# Fitting a nanobody to helices and a strand edge

How do you grip a surface where leucines sit among charged side chains and exposed backbone? A binder has to cover the hydrocarbon while offering partners to the polar groups it takes away from water. That is the problem posed by our target, a bacterial GIY-YIG domain-containing protein.

Here is the target: MILPFCVYVLQSEKDLLLYHGFTTNLEQRLIDHNSKRTKSTSSRIPLKLIYCEFFITKTDALRRERYFKTSTGKKMLKLLLRDTFEKVNYPKR

And here is our starting nanobody: QLQLVESGGGLVQAGGSMRLSCAASRNIYLFFLGWHRQAPGKQRELVAKILYDFPEYADSVKGRFTISRDNTKNTVYLQMNSLKVEDTAVYYCAARSILSGQEYWGQGTQVTVSS

Folding the sequences together gives this model.
């Protein structure tokens, strides 16, 4: 990866709700999630990757991750990814 | 670093059915998975692909072929029904990482449909 700091958005196939995370190795992190090696998501697998952003600085990535976890950030994601949310049956409420 | 091995090919009568399998050497959930085929003297063509639970098919096989996957067995399937002589080809399993774009290919399995 050219840009080392990644903020990613997953959707659980079990509950259809999102998970937001940060990593410097997206491929390994997603393998860990879907192999039950991540305690916070082990009961929610399988998890689809539906969106990610890459940053040159860690500080910008962490700020963005915190933003995605706010109510304003969640509303922004619904607007940005509206076709994706329809495709993956993201809950309307 | 991903190995793909096809099986299930062979000789079948027109109108018959056949199921191809593709065993992967590791977890395949985060891959575009697909089946391609190459008939004698023709270019290799996409038959079916699947990402997560979203399959797509070439027009020539819609309604007759079904791609599916079993992530617990690291296996991709192609169910082929109502086979025609023009379906005769070598069928290849393919995977492309959604993250790196790296492609991996199997060695192919022959499907021959006789009239």

Every structure and outcome here is a computed prediction, with no laboratory measurement behind it. Numbering runs sequentially along each chain, without an antibody scheme. Each design adds a mutation to the best nanobody so far, which we call the template.

## CDR1 and CDR3 at the helices and strand

We begin in CDR1 with Y29Q, which is predicted to bind far more weakly than the template. The binder's Tyr29 hydrogen-bonds to target Glu13 and rests against Asn34, Pro46, Leu47 and Lys48. With glutamine, the nanobody has no reliable placement. Glutamine can still form hydrogen bonds, so the broad aromatic ring may be what is missed.

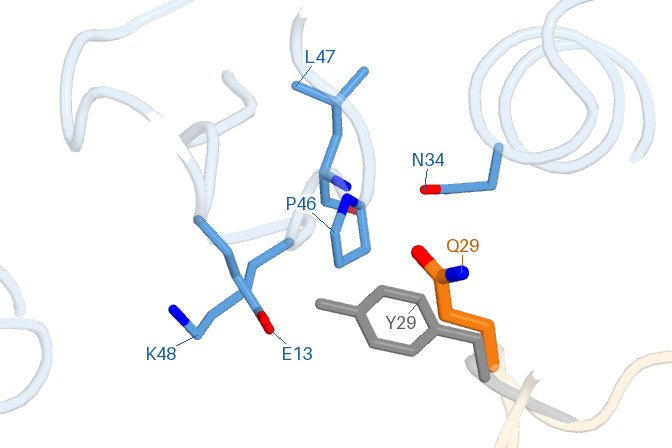
Y29Q overlaid on the template's pose, with the old side chain gray, the new one orange, and target Glu13, Asn34, Pro46, Leu47 and Lys48 blue. The close-ups each come from a single predicted structure, whose polar contacts are dashed; the discussion ignores those that don't recur across predictions.

Given R26H, also in CDR1, predicted binding stays about level. The binder's Arg26 forms a salt bridge with target Glu27, whereas histidine finds no lasting partner. Meanwhile, binder Tyr29 adds packing against target Glu13. Perhaps the bridge is worth little, as is common where water competes for the charges. We keep arginine.

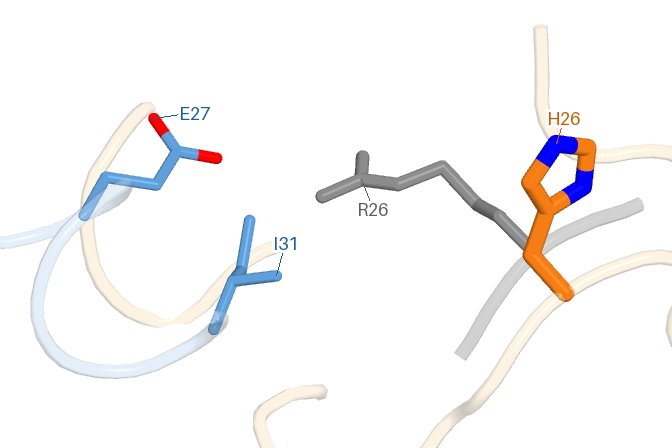
R26H beside target Glu27 and Ile31.

In CDR3, L99V is expected to make a binder superior to the template. Leucine touches target Leu26, Glu27 and Leu30, and the shorter valine gives up Leu30. Elsewhere, binder Tyr29 trades packing on target Asn34 for Glu13, and binder Asp53 comes near that same negatively charged glutamate. These contacts do not readily explain the gain. This design becomes the template.

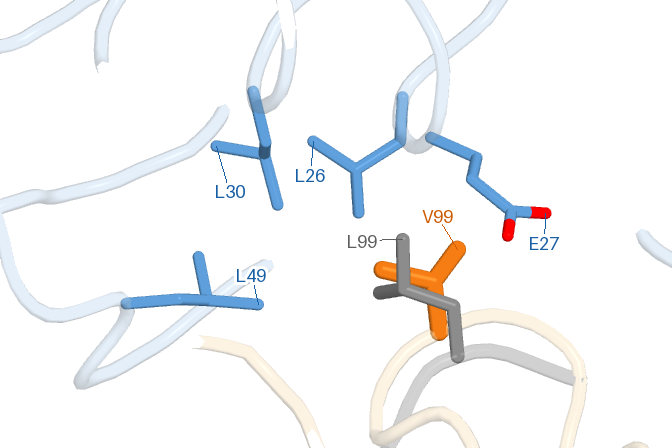
L99V with target Leu26, Glu27, Leu30 and Leu49.

## Positions 29 and 52 along the strand

Y29I, applied to this template, yields a looser binder in the prediction. Isoleucine meets target Asn34, Pro46 and Lys48, but loses tyrosine's contacts with Glu13 and Leu47, including the hydrogen bond. Hydrocarbon alone seems to do only part of the job.

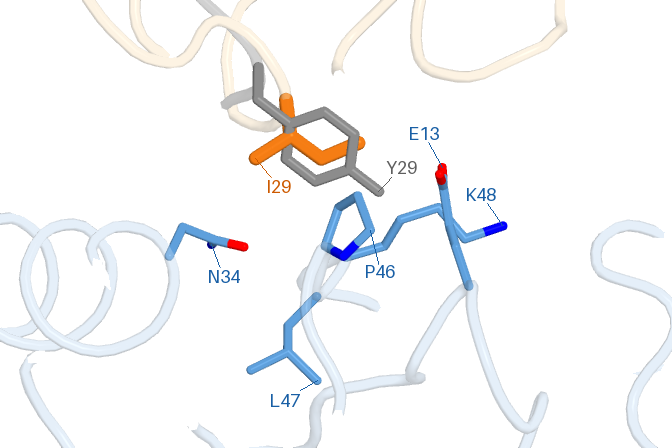
Y29I among target Glu13, Asn34, Pro46, Leu47 and Lys48.

Now compare Y52H, in CDR2, with the template: its computed binding is much weaker. The binder's Tyr52 lies against target Lys48 and hydrogen-bonds to the backbone of Leu49. Histidine leaves us without a trustworthy pose, possibly because its smaller ring cannot span the same distance.

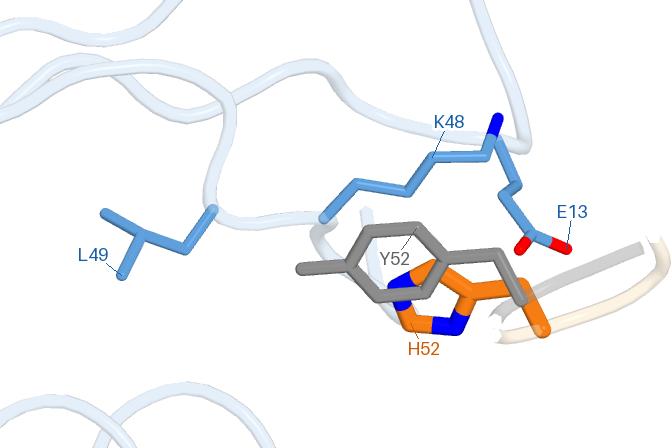
Y52H superimposed on the template's pose, near target Glu13, Lys48 and Leu49.

What about histidine in CDR1? With Y29H, modelled binding drops. Histidine makes a hydrogen bond to the backbone of target Leu47, but tyrosine's packing and its bond to Glu13 disappear. Binder Asp53 also ceases to sit near target Glu13, yet any relief from repulsion is apparently too small to compensate.

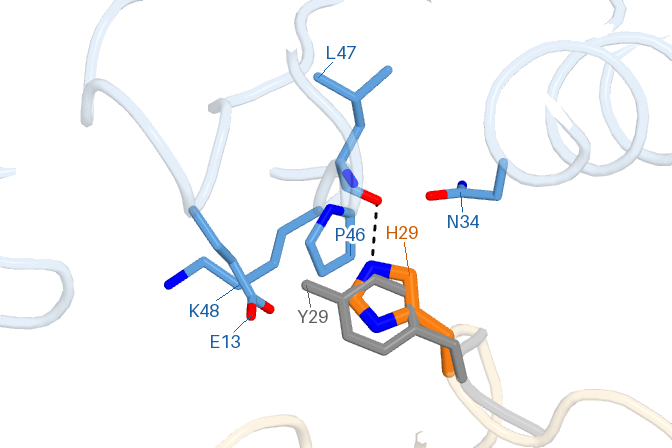
Y29H with target Glu13, Pro46, Leu47 and Lys48.

Y52V presumably leaves the nanobody far inferior to the template in predicted binding. No dependable complex emerges. Valine is short and has no hydroxyl, so it probably cannot replace tyrosine either along target Lys48 or at the Leu49 backbone. Both tyrosines stay.

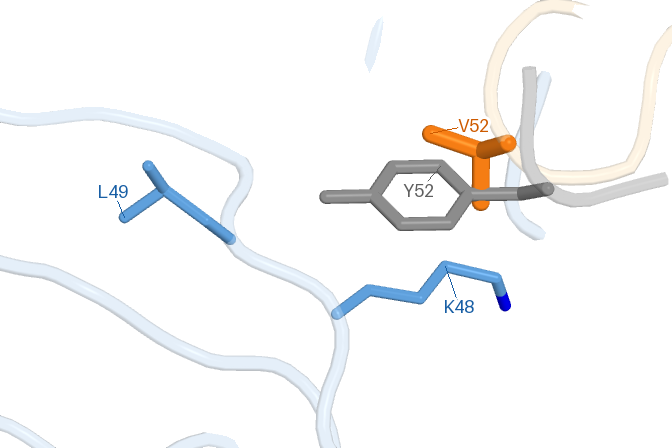
Y52V placed on the template's pose, beside target Lys48 and Leu49.

## CDR3 around target Glu27

S97T yields a tighter predicted binder. Threonine adds a methyl group and, like serine, only grazes target Glu27. The changes appear elsewhere: binder Ser100 gains a hydrogen bond to Glu27, and binder Leu30 now meets target Ile31. A branched side chain may steady the loop and so position its neighbours. We carry S97T forward alongside L99V.

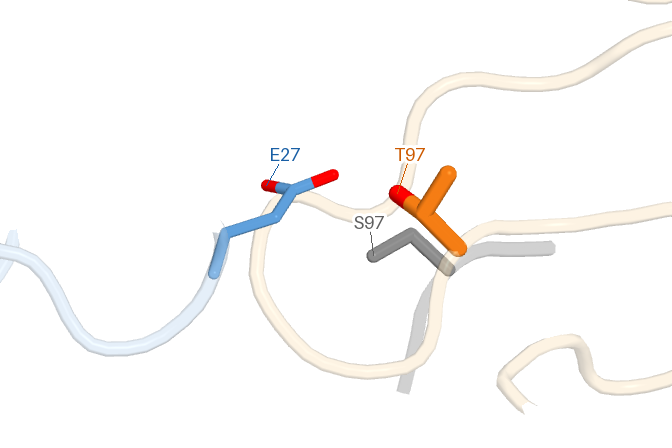
S97T next to target Glu27.

Next door, I98W comes out much weaker than the new template in computed binding. The binder's Ile98 nestles against target Leu30 and Leu49. Tryptophan keeps Leu49 and bonds to Glu27 through its own backbone, but loses Leu30. The likely lesson is that this leucine patch suits a compact aliphatic group better than a wide, rigid ring.

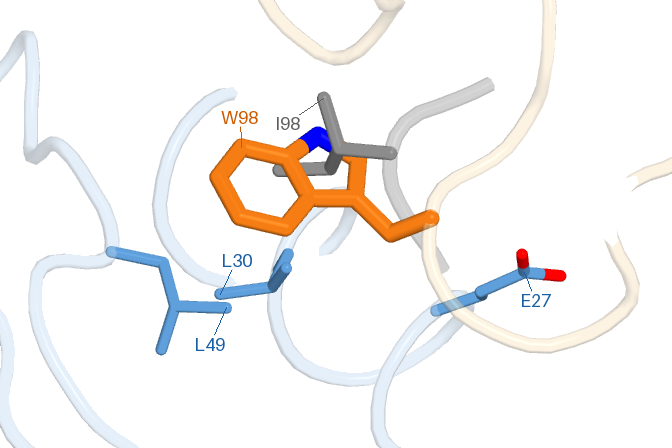
I98W with target Glu27, Leu30 and Leu49.

## The target surface from Pro46 to Leu49

With Y29V, expected binding falls. In this template, binder Tyr29 touches target Glu13, Asn34, Pro46, Leu47 and Lys48. Valine reaches only Pro46 and cannot supply the hydrogen bond to Glu13. The loss seems to spread, since binder Leu30 lets go of target Ile31, and binder Phe54 of target Val88.

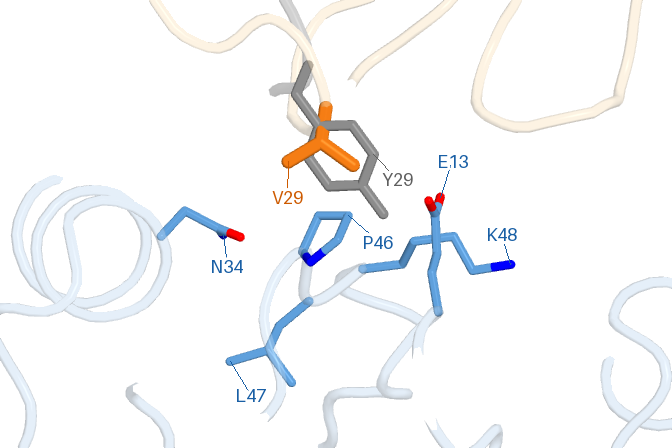
Y29V facing target Glu13, Asn34, Pro46, Leu47 and Lys48.

Y29I, now in the presence of Thr97, is predicted to be inferior to the template. Of tyrosine's partners, isoleucine retains only target Lys48, and binder Leu30 again parts from target Ile31. On either background, a branched aliphatic group appears to lack the reach and polarity this position uses.

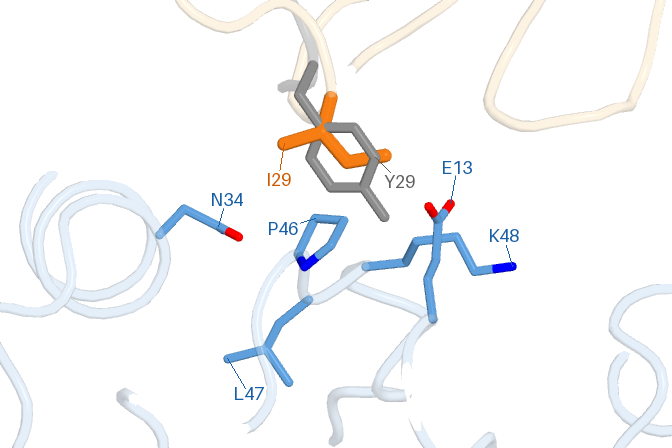
Y29I on the Thr97 template, with target Glu13, Asn34, Pro46, Leu47 and Lys48.

Back in CDR2, Y52E gives a far looser binder as modelled, with no settled pose. You might expect glutamate to pair with target Lys48. But tyrosine uses that lysine as a packing surface, and a carboxylate offers neither a ring nor a hydrogen-bond donor for the Leu49 backbone, which may explain the result.

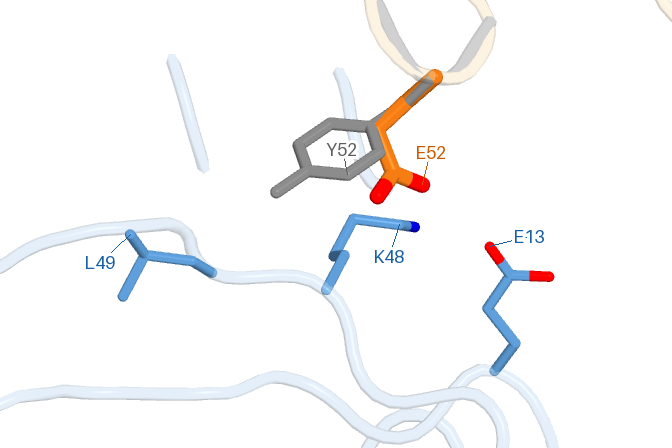
Y52E overlaid on the template's pose, near target Glu13, Lys48 and Leu49.

Set Y52W against the template, and predicted binding is far weaker. Tryptophan preserves both the packing on target Lys48 and the bond to the Leu49 backbone, and even adds packing on Leu49. The contacts do not account for so large a loss. The template is unchanged.

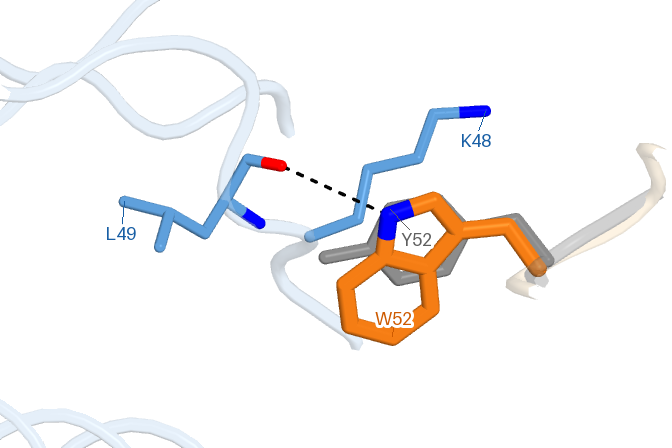
Y52W against target Lys48 and Leu49.

## Position 30 between helix and strand

Given L30Y in CDR1, computed binding rises. The binder's Leu30 touches the target's Leu30 and Ile31. Tyrosine keeps target Leu30, exchanges Ile31 for Asn34, and hydrogen-bonds to both Asn34 and the Leu47 backbone. Binder Phe54 also gains contact with target Lys48.

Think back to our chemical problem. The ring covers hydrocarbon on the helix while the hydroxyl finds polar partners, and this link between helix and strand plausibly supplies the gain. Tyr30 joins the template.

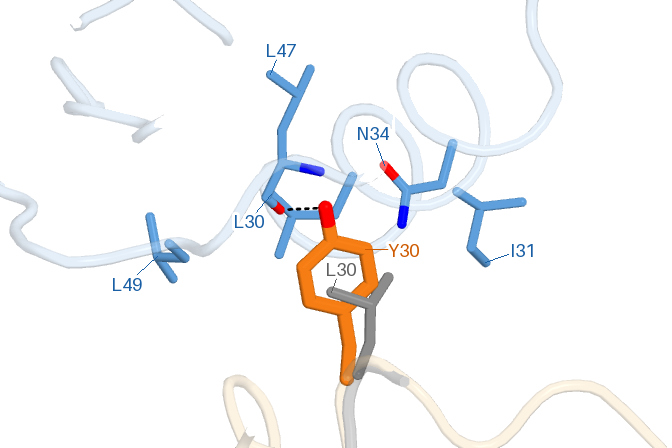
L30Y among target Leu30, Ile31, Asn34, Leu47 and Leu49.

Y30R is expected to make the binder greatly inferior to that template. Where tyrosine engages target Leu30, Asn34 and Leu47, arginine produces no convincing arrangement. It has hydrogen-bond donors to spare, but a flexible, charged chain is probably a poor substitute for a ring lying against leucine.

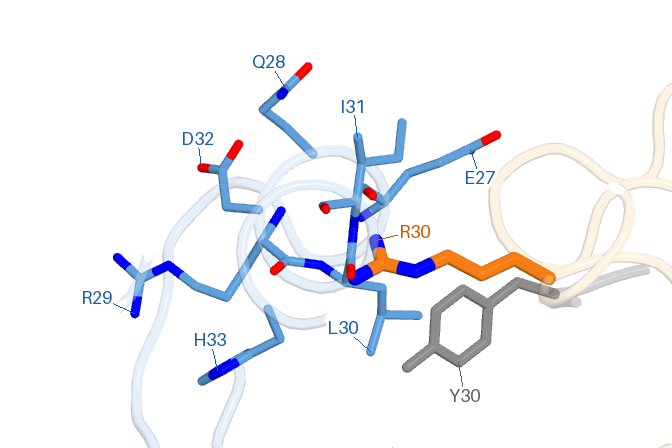
Y30R superimposed on the template's pose, along target Glu27 through His33.

## CDR2 at the strand edge

Y52E, applied with Tyr30 in place, yields a much looser predicted binder. Here binder Tyr52 lies against target Lys48 and Leu49 and bonds to the latter's backbone. With glutamate, the placement is again uncertain, suggesting that the added CDR1 contacts cannot make up for this tyrosine.

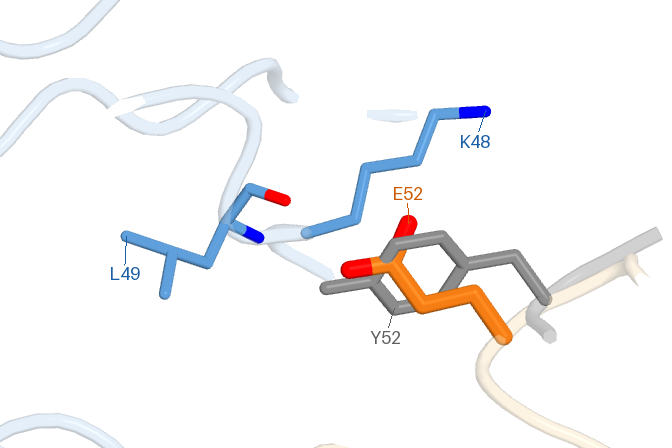
Y52E on the Tyr30 template, beside target Lys48 and Leu49.

Y52W, compared with the same template, is modelled as far weaker. Tryptophan still covers target Lys48 and Leu49, but the backbone hydrogen bond goes, and binder Phe54 loses Lys48. Since tryptophan also fares badly when that bond survives, tyrosine's particular shape may matter too. We keep Tyr52.

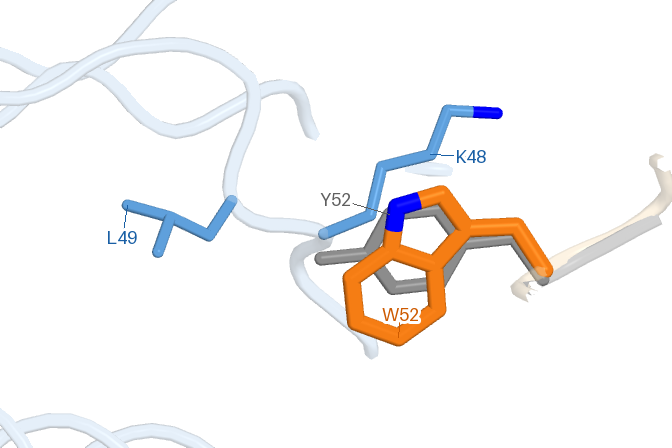
Y52W on the Tyr30 template, beside target Lys48 and Leu49.

## The interface as a whole

The best design is L30Y+S97T+L99V. Its interface is confidently modelled, and it is predicted to bind far better than the starting nanobody.

Here is its sequence: QLQLVESGGGLVQAGGSMRLSCAASRNIYYFFLGWHRQAPGKQRELVAKILYDFPEYADSVKGRFTISRDNTKNTVYLQMNSLKVEDTAVYYCAARTIVSGQEYWGQGTQVTVSS

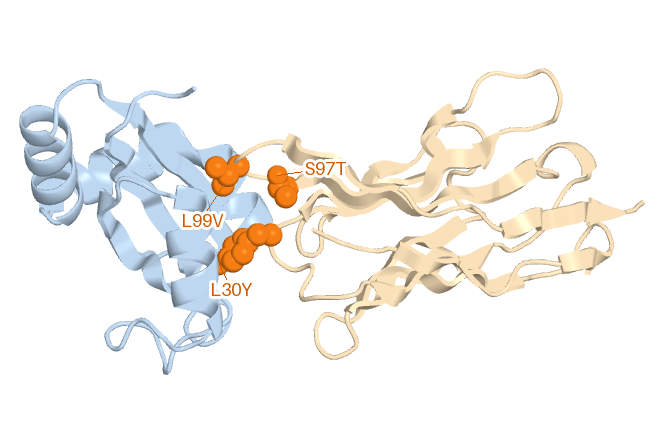
The whole complex, with the target pale blue, the binder pale orange and the L30Y+S97T+L99V side chains as orange spheres.

So what does this target want? The predictions favor tyrosines at binder positions 29, 30 and 52, each combining packing with hydrogen bonding. Tyr29 covers target Pro46 through Lys48 and bonds to Glu13 and the Lys48 backbone. Tyr30 links target Asn34 to the Leu47 backbone, and Tyr52 engages the Leu49 backbone. Binder Phe54 rests on target Lys48, Lys87 and Val88, though no design tests it.

In CDR3, the predictions favor compact, branched side chains: threonine at 97, isoleucine at 98 and valine at 99, with Ser100 bonding to target Glu27. The salt bridge from binder Arg26 appears dispensable. They argue against tryptophan at 52 or 98, arginine at 30, glutamate at 52, and giving up the tyrosine at 29 or 52 for something smaller.